Engineer: A phenylalanine on a loop stands out in this site on Replication factor A protein 3 from Rhizopus, and our binder is an antibody Fv.

The target is: MTDIPSGKLVLLRDLHKCRKGDTVRITGIWEVQEGFTGILSYEGIEVEVRMDYQADISLNGHLVQCIGEILEEPTFGILRINGRILRNVDMLDMELYEKVTDLVNKTLNQ

The starting Fv is: VH: EVQLVQSGAEVKKPGESLNISCKASGYSFTDYFIAWVRQLPGKGLEWMGIINPEKSATRYSPSFQGQVTISADKSISTAYLQWRSLKASDSAVYYCARRPPLHWGLDLWGRGTLVTVSS VL: QSVLTQPPSVSGAPGQRVTISCAGSSSSSVGRGSRYWYQQLPGTAPKLLIYGNDQRASGVPDRFSGSKSGTSASLAITGLQAEDEADYYCQSFDWSSNGQIVFGTGTKVTVL

The two are predicted to dock like this:
Amino acid sequence: MTDIPSGKLVLLRDLHKCRKGDTVRITGIWEVQEGFTGILSYEGIEVEVRMDYQADISLNGHLVQCIGEILEEPTFGILRINGRILRNVDMLDMELYEKVTDLVNKTLNQ
Amino acid sequence: EVQLVQSGAEVKKPGESLNISCKASGYSFTDYFIAWVRQLPGKGLEWMGIINPEKSATRYSPSFQGQVTISADKSISTAYLQWRSLKASDSAVYYCARRPPLHWGLDLWGRGTLVTVSS
Amino acid sequence: QSVLTQPPSVSGAPGQRVTISCAGSSSSSVGRGSRYWYQQLPGTAPKLLIYGNDQRASGVPDRFSGSKSGTSASLAITGLQAEDEADYYCQSFDWSSNGQIVFGTGTKVTVL
Repeated sequence: MTDIPSGKLVLLRDLHKCRKGDTVRITGIWEVQEGFTGILSYEGIEVEVRMDYQADISLNGHLVQCIGEILEEPTFGILRINGRILRNVDMLDMELYEKVTDLVNKTLNQ
Repeated sequence: EVQLVQSGAEVKKPGESLNISCKASGYSFTDYFIAWVRQLPGKGLEWMGIINPEKSATRYSPSFQGQVTISADKSISTAYLQWRSLKASDSAVYYCARRPPLHWGLDLWGRGTLVTVSS
Repeated sequence: QSVLTQPPSVSGAPGQRVTISCAGSSSSSVGRGSRYWYQQLPGTAPKLLIYGNDQRASGVPDRFSGSKSGTSASLAITGLQAEDEADYYCQSFDWSSNGQIVFGTGTKVTVL
């Protein structure tokens, strides 16, 4: 299997199916919280993303794709990602993206 | 049927202990969190604390730290709220509620347990 | 302590639109958090209406809608009906304390 972007394409609603340490590519609306932490959300599903650096403030409120690693499930919070890359993907057609992601994941479910 | 079934109403005196229960059915108990919420007569909702049944880990609101004990028995899908020594000011309705791992909303509630503490 | 402030009461005639505000401090993580909304009919447990600011929970009619701008959020009820007479609570999460659920002060909706 050749996967050019690092990480599995995963919809936020399916992220609970992933395991600690998995590298994932996820997409949602980015909102900065505190420090290097932000929330990636889509249709009411939320994921906490912690970066090693201050994210570009211009990403706030935009559709963002994140590549990162699933941290151990937090004891009380929502799922947390150690984020490596954030980029604006406002041009992305989310409806099509969801369909493609579901198809890719069904094909890869051996 | 997906539900949380709480133990029945309690009438107690100050100083007595109490353990009320919240039994989950119709879903995987350890995939969700259980929160406890107090509602004093005629007042609003107050979050008391939350338990992660999978990890047996608890977190309390600062207002309730040391006042109650939250626990769970995952073999019978049941969460508990316990007092060592009740006060008259503990008279209230106590709700258990389920929190999914993917957001902060409480999407399933028990009917509540009325606790009356009077001398 | 962090507080989500709601008006104590709002009222409307049948068929009208009412809104309930839910304001958090701009300097607190509670104010920045997503909003959740609950309906509590008299003598019953709360029921989740809205999650993630604007997503309706299963079975909730379209006439309930949520929105958030900055640290201020709003629940709207359109086509007000007698059965909507209840207490309504907003909720957020306190990011600064590693996971506290915080309820708003509550709003009684009266249908005239």

Where does it sit?

Analyst: Each verdict on binding is a prediction drawn from a model of the interface, so structures and outcomes alike are computed, not measured. Numbering runs sequentially along each chain. Antibody residues carry HC or LC, for heavy or light chain, and the rest are the target's.

The phenylalanine is F76, surrounded by HC F33, I50, A57 and R59. The HC CDR3 reaches I45, E46, G77 and I78, while the LC covers an acidic stretch including E43, E46 and E48. This design is our first baseline.

Engineer: What happens with HC L102K and LC R32G/Q55H?

Analyst: That mutant is predicted to bind worse. HC 102, in CDR3, still touches I45 but loses its backbone hydrogen bond with E46. Glycine at LC 32, in CDR1, gives up a salt bridge to E34 and a bond to the Q33 backbone, while LC 55 stays against E43. Either loss could matter.

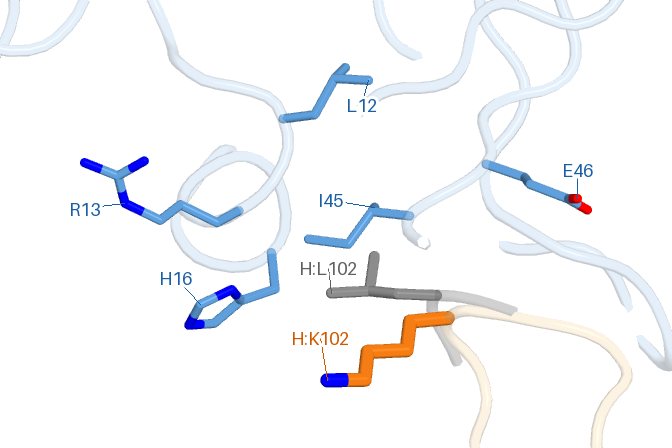
HC L102K near R13, H16, I45 and E46, with the old side chain gray, the new one orange and target residues blue. Only one of the repeated predictions is pictured each time, with dashes for its possible hydrogen bonds; the discussion ignores those that don't recur across predictions.

Engineer: And HC K55S with LC Y36F?

Analyst: Predicted binding hardly changes, so the baseline stays. HC 55, in CDR2, loses its hydrogen bond to the E73 backbone, and LC 36 its faint contact with E46. New bonds from HC W104 and LC S34 to E46 may compensate.

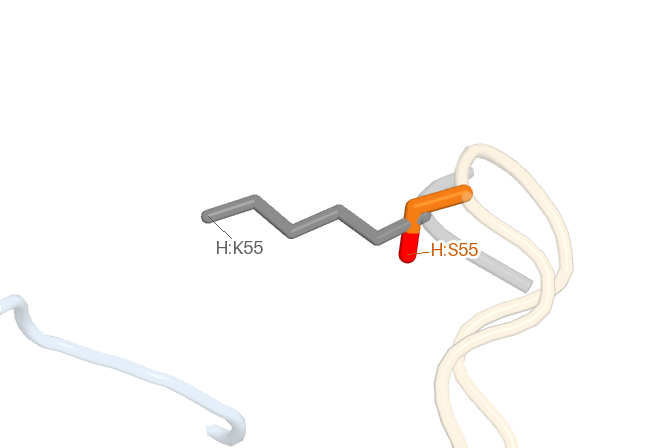
HC K55S, with the old binder laid onto the new pose and no target residue close enough to draw.

Engineer: What about HC L102N with LC Y51W/Q55K?

Analyst: It is predicted to bind far better and becomes the baseline. HC N102 keeps the I45 contact and, in place of the backbone bond with E46, hydrogen-bonds to the R13 backbone and touches H16. A neutral amide may suit that basic helix better than leucine or lysine. Framework residue LC W51 still lies against G44, and LC K55 brings positive charge beside E43. No single mutation can claim the gain.

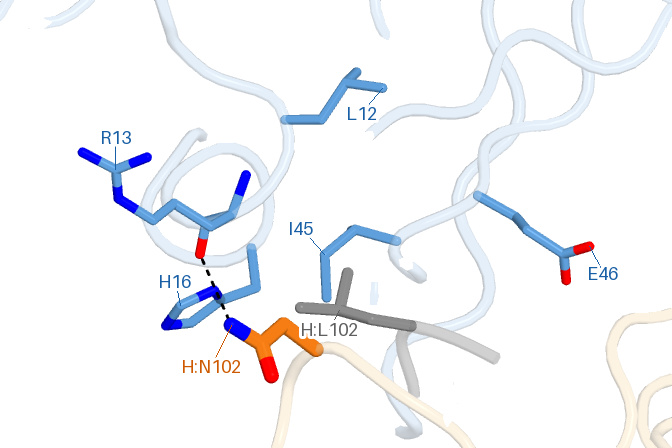
HC L102N among L12, R13, H16, I45 and E46.

Engineer: How does HC N52L/A57F with LC S34R fare?

Analyst: Far worse binding is predicted, with no reliable placement of the antibody. In the baseline, HC N52 bonds to the T75 backbone, HC A57 touches F76, and LC S34 hydrogen-bonds to E46. All three grow, so crowding is plausible, though there are no trustworthy new contacts to confirm it.

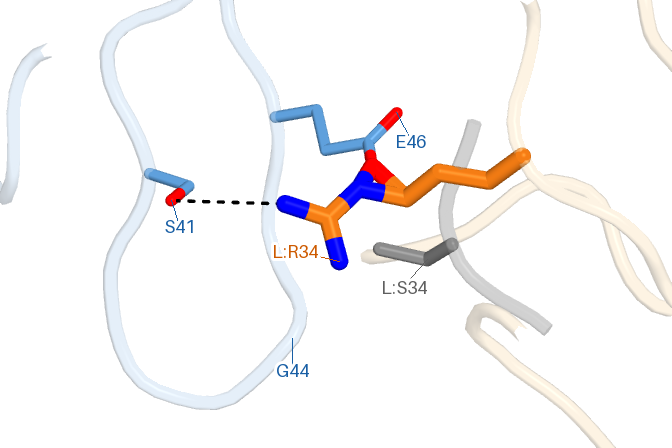
LC S34R beside S41, G44 and E46.

Engineer: What of HC I50S/A57L/T58V?

Analyst: This is predicted to bind much worse. Serine at HC 50 only grazes F76, where isoleucine rested against it. HC L57 reaches both T75 and F76, and HC 58 stays marginal. Losing a hydrophobic wall beside the ring may be the cost, or HC 57 may tolerate bulk poorly.

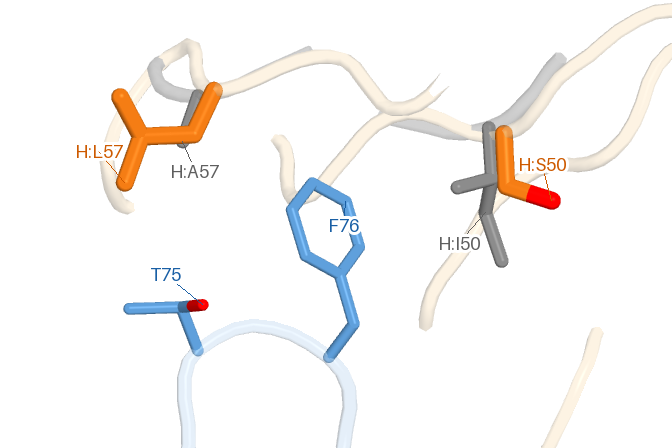
HC A57L and HC I50S around T75 and F76.

Engineer: Next is HC F33P/N102G with LC W95F.

Analyst: The mutant is predicted to bind far worse, and its position on the target is uncertain. It changes HC F33 against F76, HC N102 against the helix, and LC W95, which spans I39 and E46 through E48. Proline and glycine could also disturb the loops, so the cause is unresolved.

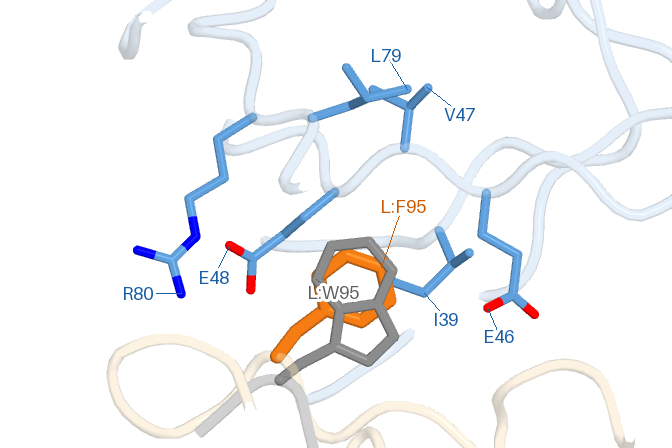
LC W95F facing I39, E46, V47, E48, L79 and R80.

Engineer: And HC F33W with LC K55P?

Analyst: Predicted binding is much worse, again without a dependable pose. Tryptophan may be too large for the CDR1 spot beside F76, while proline removes the positive charge near E43 and constrains the LC CDR2 backbone.

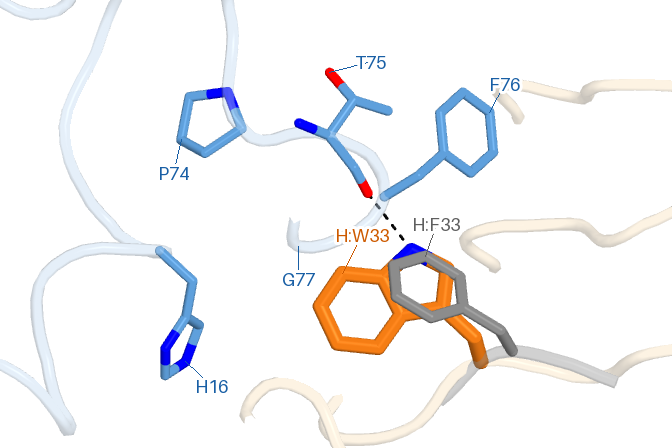
HC F33W near H16 and the loop from P74 to G77.

Engineer: What does HC R99Q/W104F do?

Analyst: Better binding is predicted, making this the baseline. Glutamine keeps arginine's hydrogen bond to the F76 backbone, without the charge. HC F104 touches both G77 and I78, where tryptophan touched only I78. HC N52 also shifts its bond from the T75 backbone to the side chain. The smaller CDR3 residues may let this loop seat more closely.

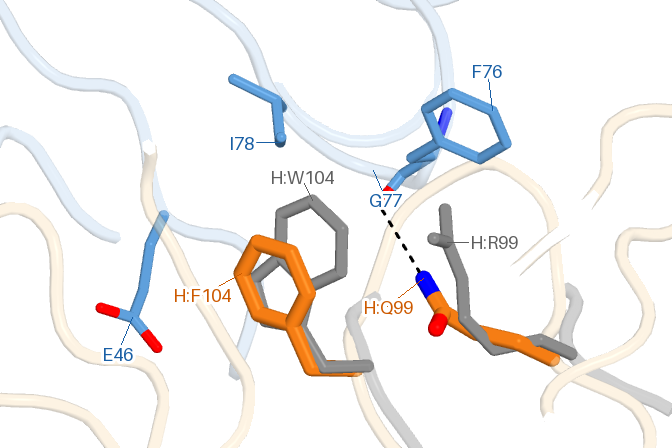
HC W104F and HC R99Q with E46, F76, G77 and I78.

Engineer: How about HC F33Y with LC W51V?

Analyst: The pair is predicted to bind worse. HC Y33 keeps T75 and F76 and adds a bond to the F76 backbone, but HC N52 loses its bond to T75 and HC A57 leaves F76. Valine at LC 51 only brushes G44, perhaps because covering a glycine takes a broad side chain.

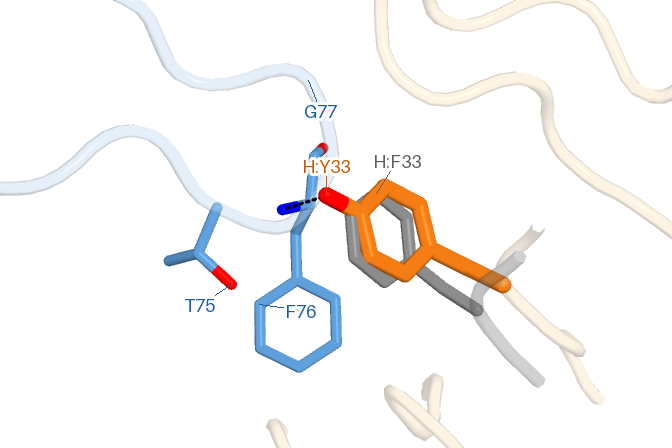
HC F33Y beside T75, F76 and G77.

Engineer: And HC F33Y paired with LC W95Y?

Analyst: That too is predicted to bind worse. HC Y33 makes the same extra bond. LC Y95, in CDR3, keeps I39, E46 and E48 but loses I78 and L79, suggesting that tryptophan's larger surface helps. Neither mutant isolates HC F33Y, but its added bond rescues neither.

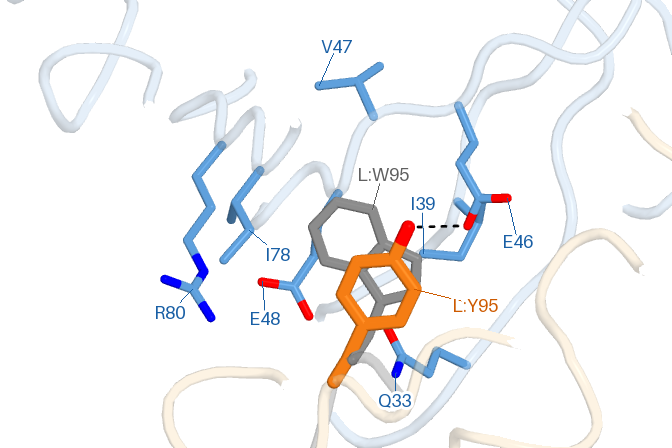
LC W95Y among Q33, I39, E46, V47, E48, I78 and R80.

Engineer: What happens with HC N52Y/P101F and LC Y36R?

Analyst: Binding is predicted to be far worse. LC R36 gains a salt bridge with E46, and HC F101 reaches P74 as well as H16. However, HC 52 loses its T75 bond and F76 contact, and HC I50 and HC Q99 also let go of F76. The added bulk may disrupt the pocket around that ring.

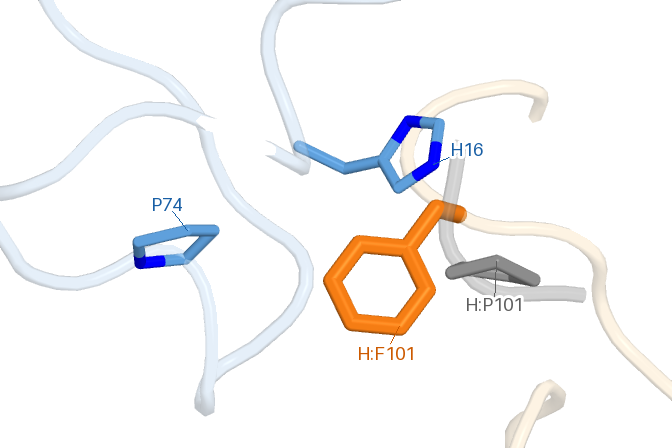
HC P101F next to H16 and P74.

Engineer: What about HC N102T with LC Y36W?

Analyst: It is predicted to bind worse. Threonine touches R13 and I45 but loses the R13 backbone bond and the H16 contact, perhaps for lack of asparagine's reach. LC W36 only skims G44. The bond from HC Q99 to F76 also disappears.

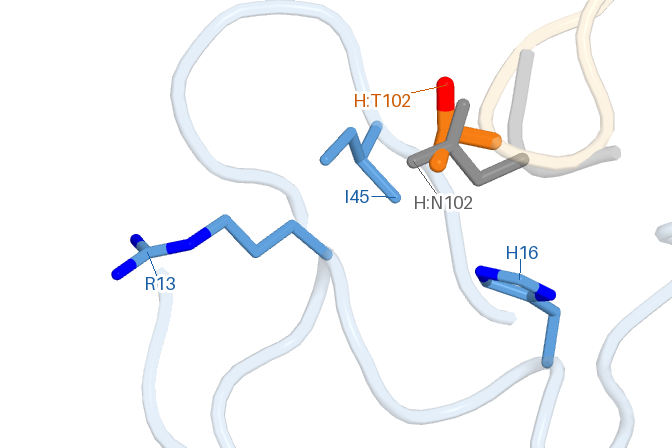
HC N102T with R13, H16 and I45.

Engineer: And HC N52A/Q99M?

Analyst: Worse binding is predicted. Both new residues touch F76, but HC 52 loses its hydrogen bond to T75 and HC 99 its bond to the F76 backbone. The loop seems to need polar partners as well as hydrophobic cover.

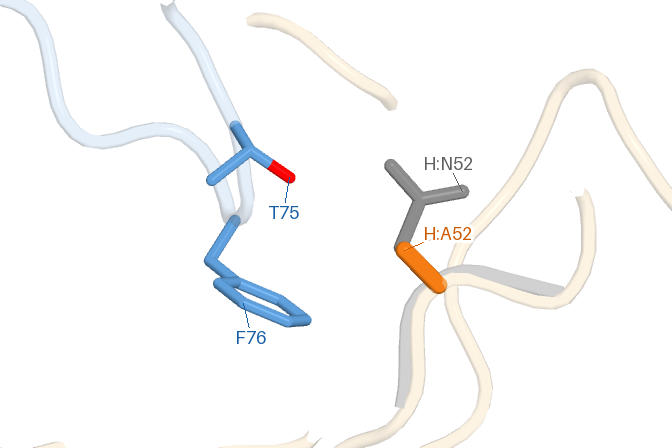
HC N52A beside T75 and F76.

Engineer: How does LC S97N/I101W fare?

Analyst: This one is predicted to bind better and becomes the baseline. LC I101 had no lasting target contact, whereas tryptophan reaches from CDR3 to F76. LC 97 loses a faint touch on R80, and HC A57 leaves F76. The new aromatic contact is the likelier explanation, though it is not tested alone.

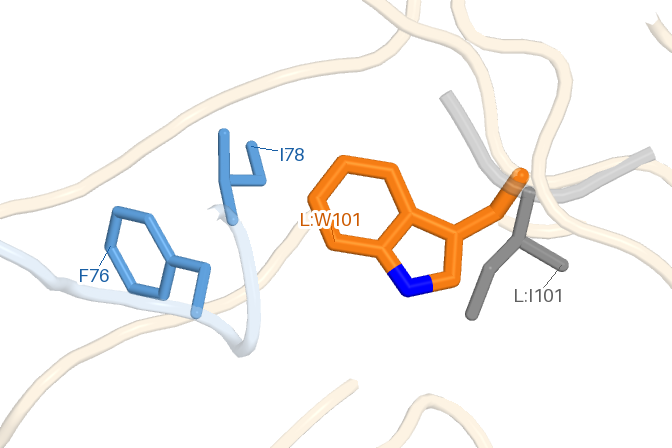
LC I101W near F76 and I78.

Engineer: What of HC F33A with LC S29R/W95F?

Analyst: The mutant is predicted to bind much worse, despite a new salt bridge from LC R29 to E48. HC A33 still touches F76 but loses T75, and HC N52's bond to T75 goes too. LC F95 keeps its packing partners but trades the E46 hydrogen bond for a backbone bond with R80. Shrinking these two aromatics probably outweighs the charge pair.

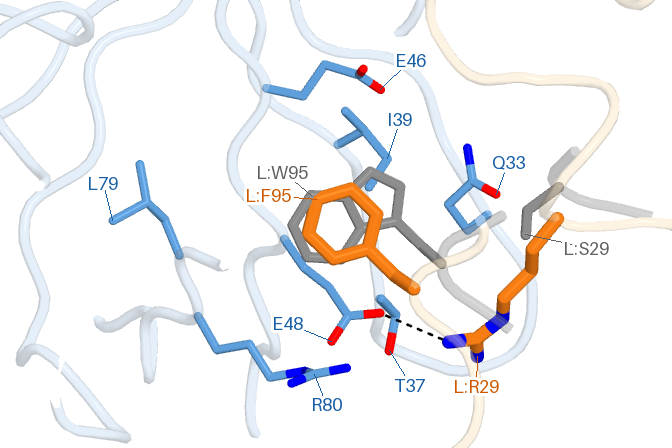
LC W95F and LC S29R near Q33, I39, E46, E48 and R80.

Engineer: And HC R59G with LC S29N?

Analyst: It is predicted to bind about as well, and the baseline stays. Glycine gives up most of HC 59's contact with F76 but removes a positive charge near R80, so the effects may cancel. LC 29 only brushes Q33 either way.

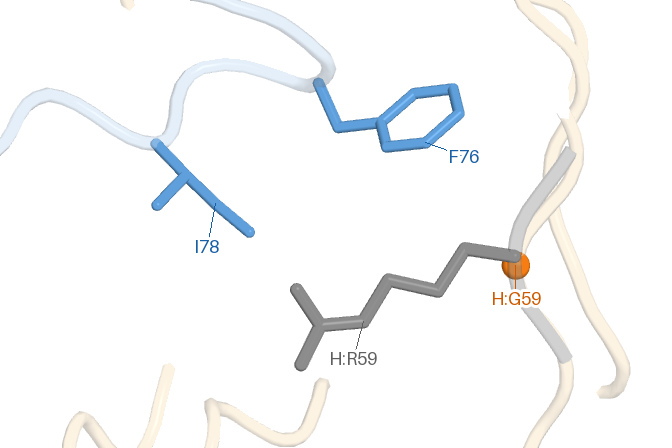
HC R59G with F76 and I78.

Engineer: What does HC F104L with LC S34A do?

Analyst: It is predicted to bind worse. Leucine keeps G77 but loses I78. Alanine retains a backbone bond to E46 but, lacking a hydroxyl, loses the side-chain bonds to E46 and the G44 backbone. Either change could be responsible.

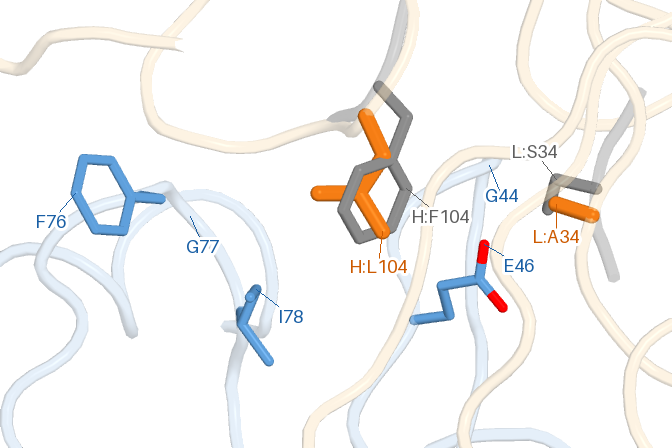
HC F104L and LC S34A with G44, E46, F76, G77 and I78.

Engineer: So which design is best overall?

Analyst: The one carrying HC R99Q/L102N/W104F and LC Y51W/Q55K/S97N/I101W. It is predicted to bind far better than the start, with a confidently modelled interface.

Its sequence is: VH: EVQLVQSGAEVKKPGESLNISCKASGYSFTDYFIAWVRQLPGKGLEWMGIINPEKSATRYSPSFQGQVTISADKSISTAYLQWRSLKASDSAVYYCARQPPNHFGLDLWGRGTLVTVSS VL: QSVLTQPPSVSGAPGQRVTISCAGSSSSSVGRGSRYWYQQLPGTAPKLLIWGNDKRASGVPDRFSGSKSGTSASLAITGLQAEDEADYYCQSFDWSNNGQWVFGTGTKVTVL

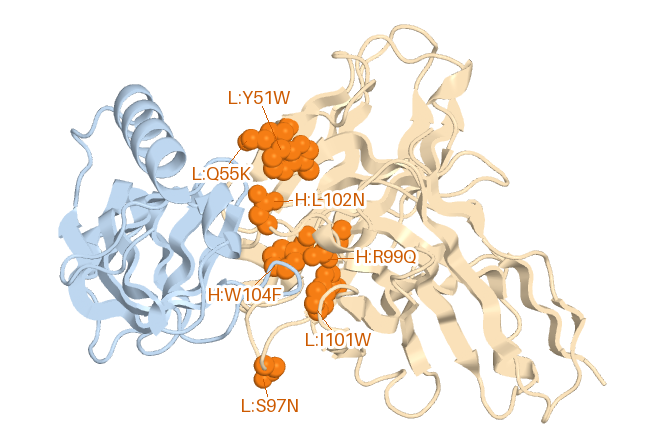
The final complex, with the target pale blue, the binder pale orange and side chains that differ from the start as orange spheres.

Engineer: What does this target want from a binder?

Analyst: The predictions favor a hydrophobic pocket for F76, built from HC F33, HC I50 and LC W101, with neutral amides at HC 52 and HC 99 bonding to T75 and the F76 backbone. They favor phenylalanine at HC 104 over G77 and I78, and asparagine at HC 102 reaching the R13 backbone. On the acidic side, they favor tryptophan at LC 95, serine at LC 34 for E46, and lysine at LC 55, which ends up forming a salt bridge with E43. HC 55 and HC 59 look more forgiving.

Because mutations come in groups, each preference is an inference. With that caution, avoid enlarging HC 52 or HC 57, shrinking the pocket's hydrophobic walls, stripping its polar partners, or giving up existing packing for a new salt bridge.